# Shaping a minibinder against YbeY

The target is endoribonuclease YbeY from Eubacteriales: MLEIYNADKESEKLIKKVYKAALKYFSQKDIFEVEIEIVDKDEIQSINKEARGVDAVTDVLSFPNLEIRKNLPVKKSDFPLDVDPDSGKLLLGETVMCMDKILEQSEEFGTTPEREAGYLFLHSLLHLFGYDHMEDDEKAEMREKEEEILKTIGLSR

The starting design is a helical minibinder of 92 residues: SEVEEEREERRRFRRLGVYDSAESRVDRAVDIILYNLERKGLRETERLFRAYPRLFARYFGIEDDDEAAEELVDYLFRQAREYAERRGIRIR

The site on YbeY centres on His123 and His127, next to Tyr119, Leu120 and a strand running from Val60 to Pro64. Arg52 lies toward one side, while Glu108, Phe109, Arg115 and Arg157 extend the surface in other directions. The binder covers this area with a loop, the helix that follows it, and side chains from its other helices.

Every complex here is a computed model, and every binding outcome is a prediction drawn from those models, with nothing measured. Each candidate is built on the current lead, initially the starting design, and compared with it.

## Around the target's Phe109 and histidines

What does L48Y do in the binder's third helix? The modelled interface improves. Leu48 only grazes the target's Phe109, whereas Tyr48 hydrogen bonds to the backbone of the target's Glu108. The longer side chain and its hydroxyl probably turn a marginal contact into a useful one. This candidate becomes the current lead.

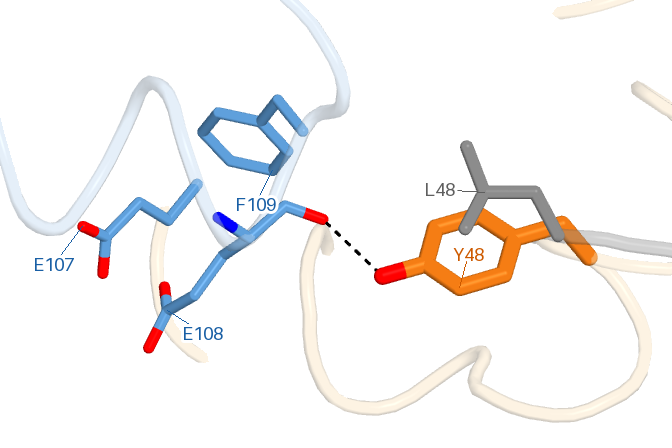
L48Y beside the target's Glu108 and Phe109, with the old side chain in gray, the new one in orange and target residues in blue. The close-ups each come from a single predicted structure, whose polar contacts are dashed; the text follows the consensus of the predictions, so the two can differ.

How does R10E/E23D/Y59F compare? It is superior by the score, and all three substitutions carry forward. In the binder's loop, Glu23 has no steady contact, but the shorter Asp23 hydrogen bonds to the target's His123 and His127, despite nearing its like-charged Asp132. Position 10 gives up a salt bridge to the target's Glu35, and Phe59 keeps the packing on its Phe109 while losing Gln105. The histidine bonds are a plausible source of the gain, though their share cannot be separated.

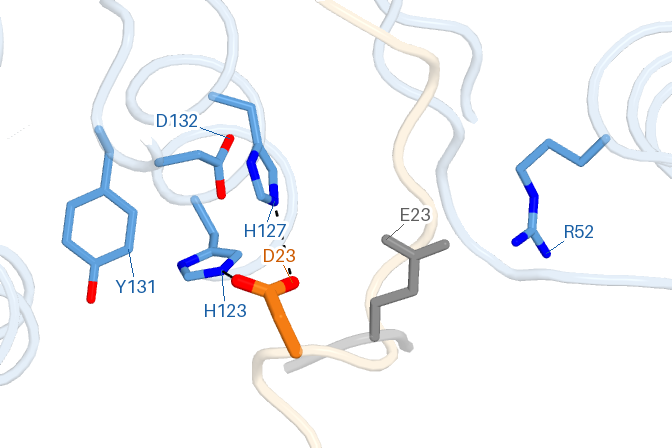
E23D with the target's His123, His127 and Asp132.

What happens with F56Y, in the binder's fourth helix? The modelled interface deteriorates sharply. Either ring packs against the target's Phe109, and the binder's distant Asp23 loses its bond to the target's His127. A hydroxyl may be unwelcome in this greasy cluster, but the contacts do not account for so large a drop.

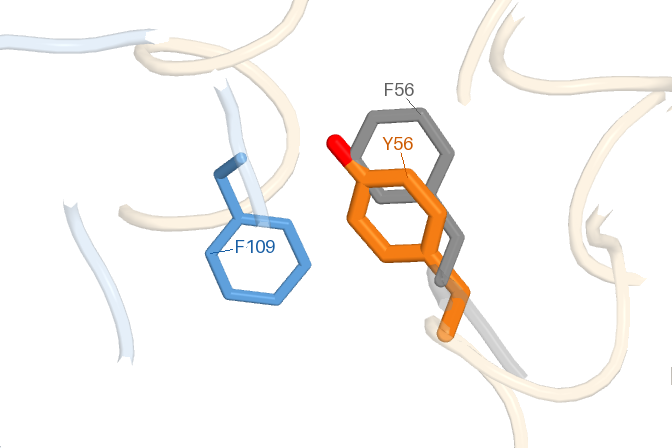
F56Y next to the target's Phe109.

## The binder's loop and second helix

What is the effect of D20S in the loop? It is predicted to diminish binding. Ser20 still rests against the target's Arg52 but cannot form the salt bridge that Asp20 makes, and the bond from Asp23 to the target's His127 also goes. A negative charge seems to matter here.

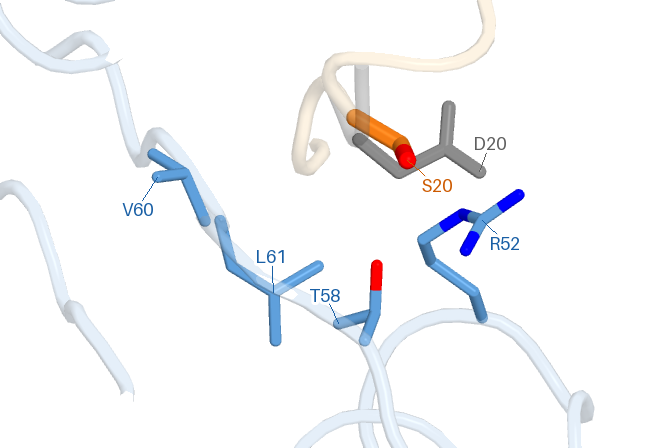
D20S near the target's Arg52, Thr58 and Leu61.

How does D23A/D31V/N36V fare? It is far inferior by the score, and the binder finds no reliable placement. In the lead, Asp23 bonds to the target's histidines, Asp31 forms salt bridges with its Arg115 and Arg157, and Asn36 bonds to its Phe109 backbone. Alanine and valine side chains can do none of this, so the combined loss of polar anchors is the likely cause.

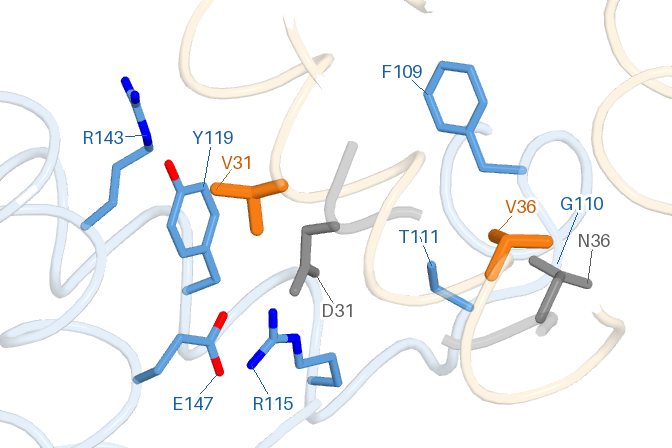
D31V and N36V with the target's Phe109, Arg115 and Tyr119.

Where does F13Q/R39F leave the design? The modelled interface deteriorates. Position 13, in the first helix, has no lasting target contact either way. At the end of the second helix, Phe39 packs on the target's Arg157 in place of Arg39's hydrogen bond to its backbone, and the binder's Glu38 loses its salt bridge to the same arginine. Packing may be a poor trade for those polar links.

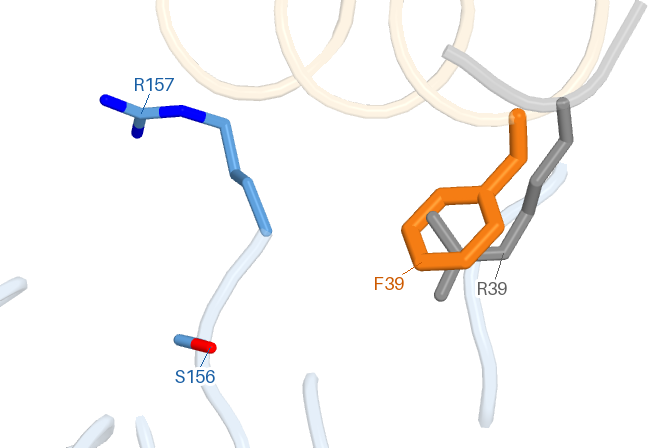
R39F beside the target's Ser156 and Arg157.

What comes of rewriting the loop with Y19V/D20P/D23E? This candidate is predicted to diminish binding, and the binder shifts position. Tyr19 pairs backbone to backbone with the target's Ser62 and lies against its Pro64, His127 and Asp132; Val19 keeps none of this. Pro20 loses the target's Arg52, and Glu23 touches its His123 without bonding to either histidine. Any of these losses could contribute.

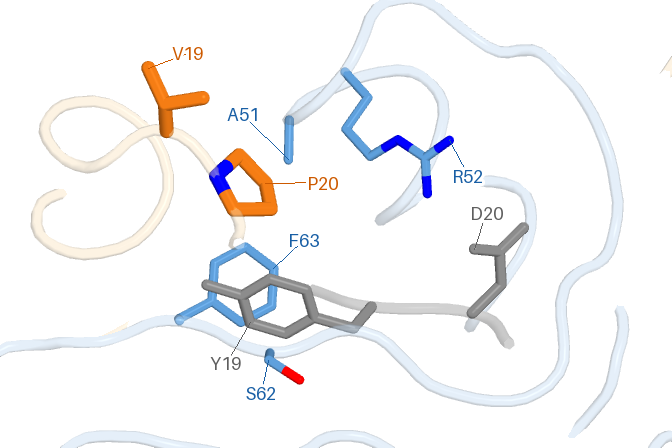
Y19V and D20P near the target's Arg52, Ser62 and Phe63, with the old binder laid onto the new pose.

And F13Q/S24F? The modelled interface improves, making this the current lead. Gln13 again stays clear of the target. Where the loop meets the second helix, Ser24 touches only the target's His123, but Phe24 spreads across its Tyr119, Leu120 and His123. An aromatic ring suits that largely hydrophobic patch and is the likelier contributor, although it is never tested alone.

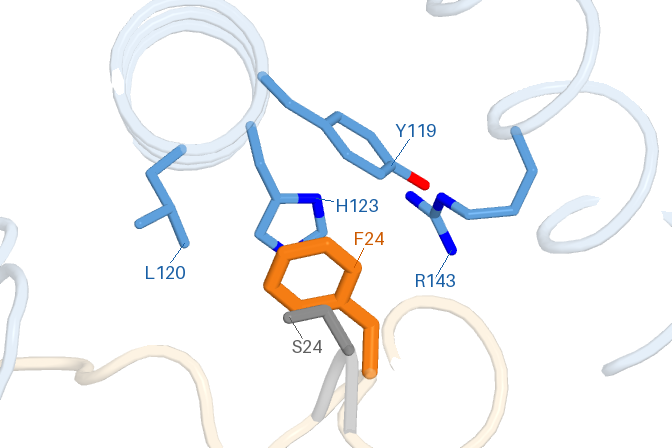
S24F with the target's Tyr119, Leu120 and His123.

What does D31E/I32R/L34A do to the second helix? The modelled interface deteriorates severely, leaving no dependable binding position. Glu31 keeps the charge but lengthens the side chain that sits between the target's Arg115 and Arg157. Arg32 puts a charge where isoleucine packs on the target's Phe109 and Thr111, and Ala34 shortens a leucine resting on its Arg157. This face probably needs a close fit in both shape and charge.

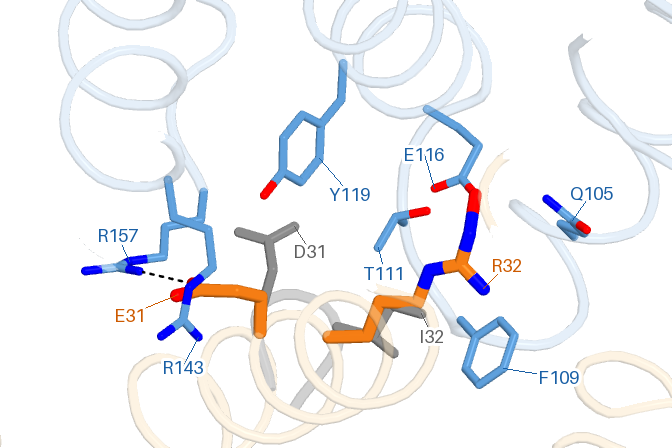
D31E and I32R among the target's Phe109, Thr111, Tyr119 and Arg157.

## Across the binder's helices

How does L16G/I33V/F59Y perform? It is inferior by the score. Positions 16 and 33 make no steady target contact before or after, and Tyr59 packs on the target's Phe109 as Phe59 does. The binder's Ile32 slips off the target's Thr111, and Asp31 packs less against its Arg157. Smaller residues might loosen the binder's own fold, but the contacts offer no clear explanation.

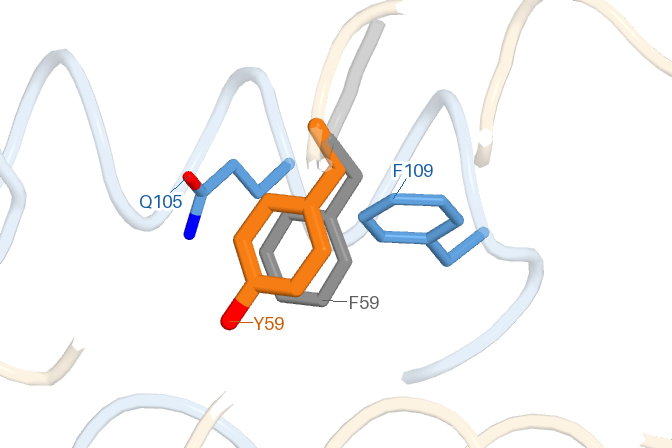
F59Y with the target's Gln105 and Phe109.

What follows from R28S/Y48F/R87K? The candidate is predicted to diminish binding substantially. Arg28, in the second helix, forms salt bridges with the target's Asp59 and Glu116 and packs on its Leu120, while Ser28 merely brushes Glu116. Phe48 lacks the hydroxyl that bonds to the target's Glu108 backbone. Lys87, in the fifth helix, keeps the salt bridge to the target's Glu144 with less packing. The lost polar bonds at 28 and 48 are the likeliest reasons.

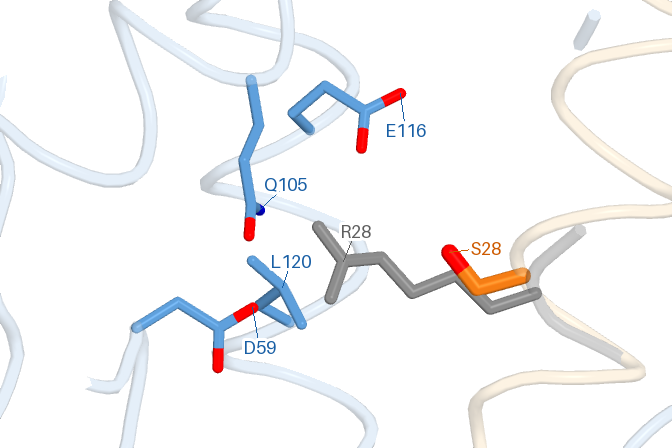
R28S with the target's Asp59, Glu116 and Leu120.

How does R39F/R43E turn out? The modelled interface deteriorates. Arg39's bond to the target's Arg157 backbone disappears, and this time Phe39 finds no steady contact. Position 43, in the third helix, stays off the target. The binder's Tyr83 also loses its bonds to the target's Glu144 and Arg157. Both candidates with Phe39 fall behind, which suggests a preference for arginine without isolating it.

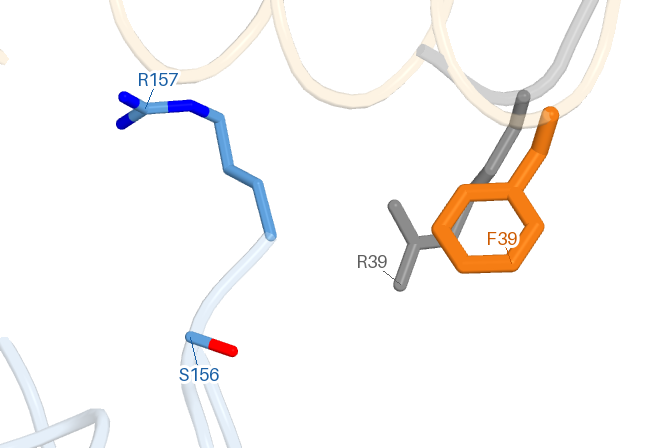
R39F near the target's Ser156 and Arg157.

What about D20S/D65S, which alters two binder loops? It is inferior by the score. Ser20 now hydrogen bonds to the target's Arg52, but the salt bridge is missing, as are Tyr83's bonds to the target's Glu144 and Arg157. Position 65 makes no lasting contact. As with D20S alone, a neutral side chain appears not to replace the charge.

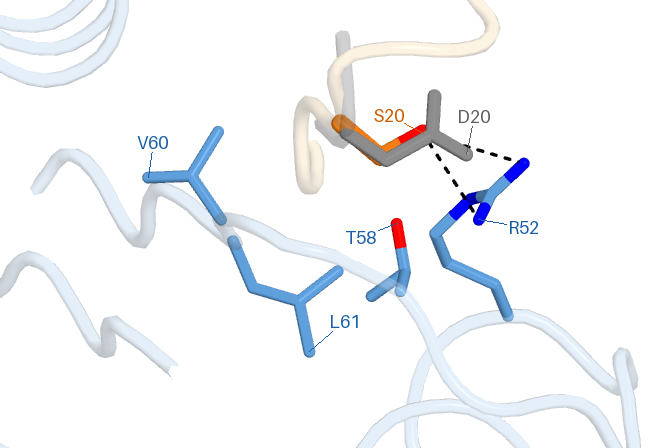
D20S with the target's Arg52, Thr58 and Leu61.

What is the result of R15T/D31Y? It is predicted to diminish binding. Position 15 has no steady contact in either form. Tyr31 hydrogen bonds to the target's Arg115 and packs broadly on that residue, Tyr119, Ser156 and Arg157, but gives up Asp31's salt bridges. The binder's Tyr35 and Arg39 also let go of the target's Arg157. Charge pairing seems more valuable here than bulk.

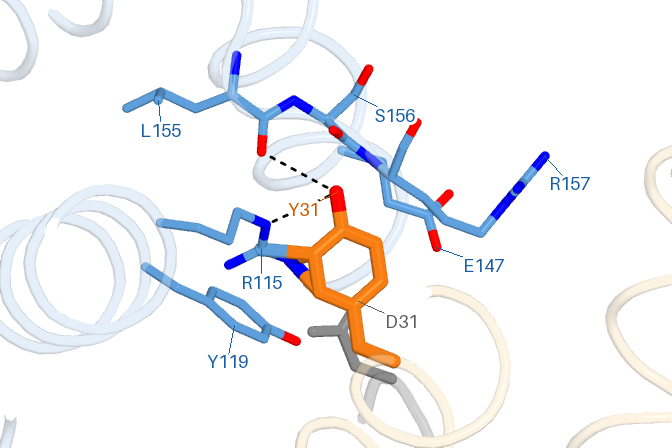
D31Y among the target's Arg115, Tyr119, Ser156 and Arg157.

## The binder's first helix and the contacts beyond it

What does reversing a charge with E9R do? The modelled interface is essentially as good as before, and the current lead stays. Neither side chain holds on to the target. The binder's nearby Arg12 and Arg15 gain salt bridges to the target's Asp82 and Glu67, with no evident benefit.

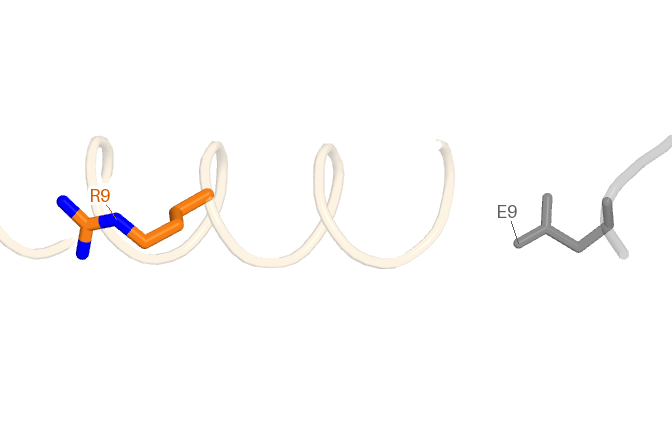
E9R, with the old binder laid onto the new pose and no target residue close enough to be drawn.

How does R11Q/V18F compare? It is inferior by the score. Position 11 makes no steady contact, and Phe18 meets the same target residues as Val18: Ala51, Arg52 and Phe63. However, the binder shifts, Ser21 loses its bond to the target's Asp59, and Asp23 loses both histidines. The larger ring may push the loop out of place.

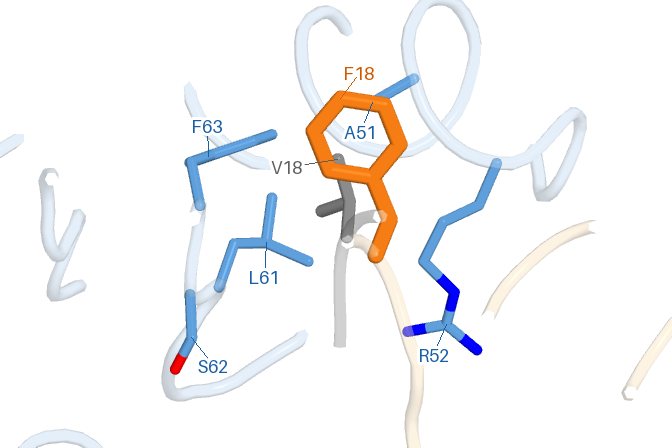
V18F with the target's Ala51, Arg52 and Phe63.

What happens with R11L/D23N/I32V? The modelled interface deteriorates greatly. Leu11 stays off the target, like Arg11. Asn23, though about the size of aspartate, makes no steady contact with the target's histidines. The shorter Val32 keeps the target's Phe109 but loses its Thr111, and the binder's Arg28 loses the target's Asp59 and Leu120. Weakening the loop and helix together probably explains the drop.

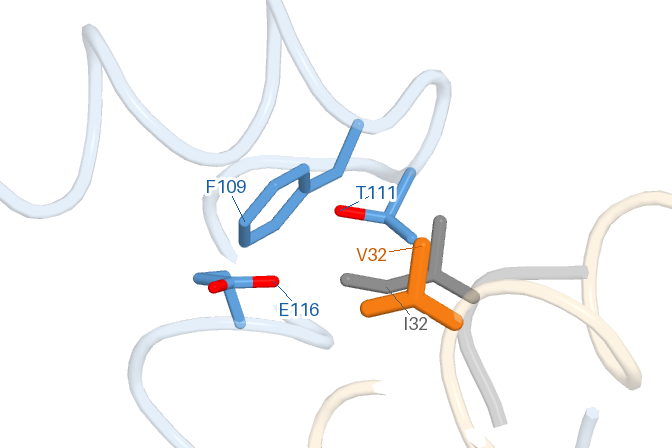
I32V with the target's Phe109, Thr111 and Glu116.

## What YbeY wants from a binder

The best design carries R10E/F13Q/E23D/S24F/L48Y/Y59F. It is far superior to the start by the score, and its interface is predicted with confidence.

Its sequence is: SEVEEEREEERRQRRLGVYDSADFRVDRAVDIILYNLERKGLRETERYFRAYPRLFARFFGIEDDDEAAEELVDYLFRQAREYAERRGIRIR

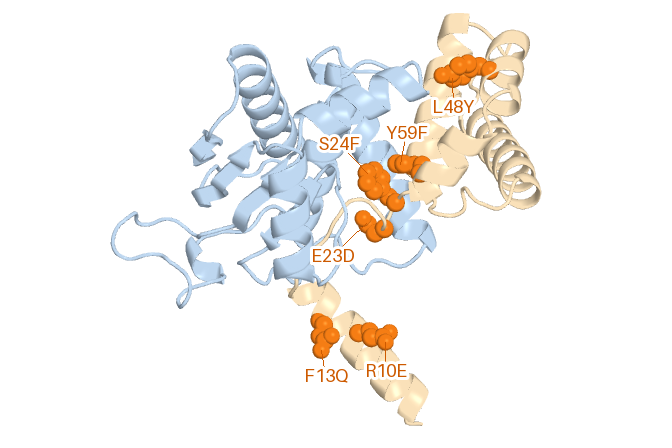
The final complex, with the target in pale blue, the binder in pale orange and side chains that differ from the start as orange spheres.

In the binder's loop, the predictions favor a compact Val18, Tyr19 along the target's strand, and a negative Asp20 against its Arg52. They also favor Asp23 at the target's histidines and an aromatic Phe24 over its Tyr119 and Leu120.

Along the second helix, the preferred pattern is complementary charge: Arg28 for the target's Asp59 and Glu116, Asp31 for its Arg115 and Arg157, and Arg39 for its Arg157 backbone. Around the target's Phe109, the models favor hydrophobic Ile32, Phe56 and Phe59, with Tyr48 offering a hydroxyl to the target's Glu108 backbone.

The predictions argue against neutralizing the binder's charged anchors, enlarging position 18 or adding a hydroxyl at 56, while the charge at position 9 matters little. The evidence is most direct for positions 9, 20, 48 and 56, each changed alone; the other preferences are inferred from contacts and grouped substitutions.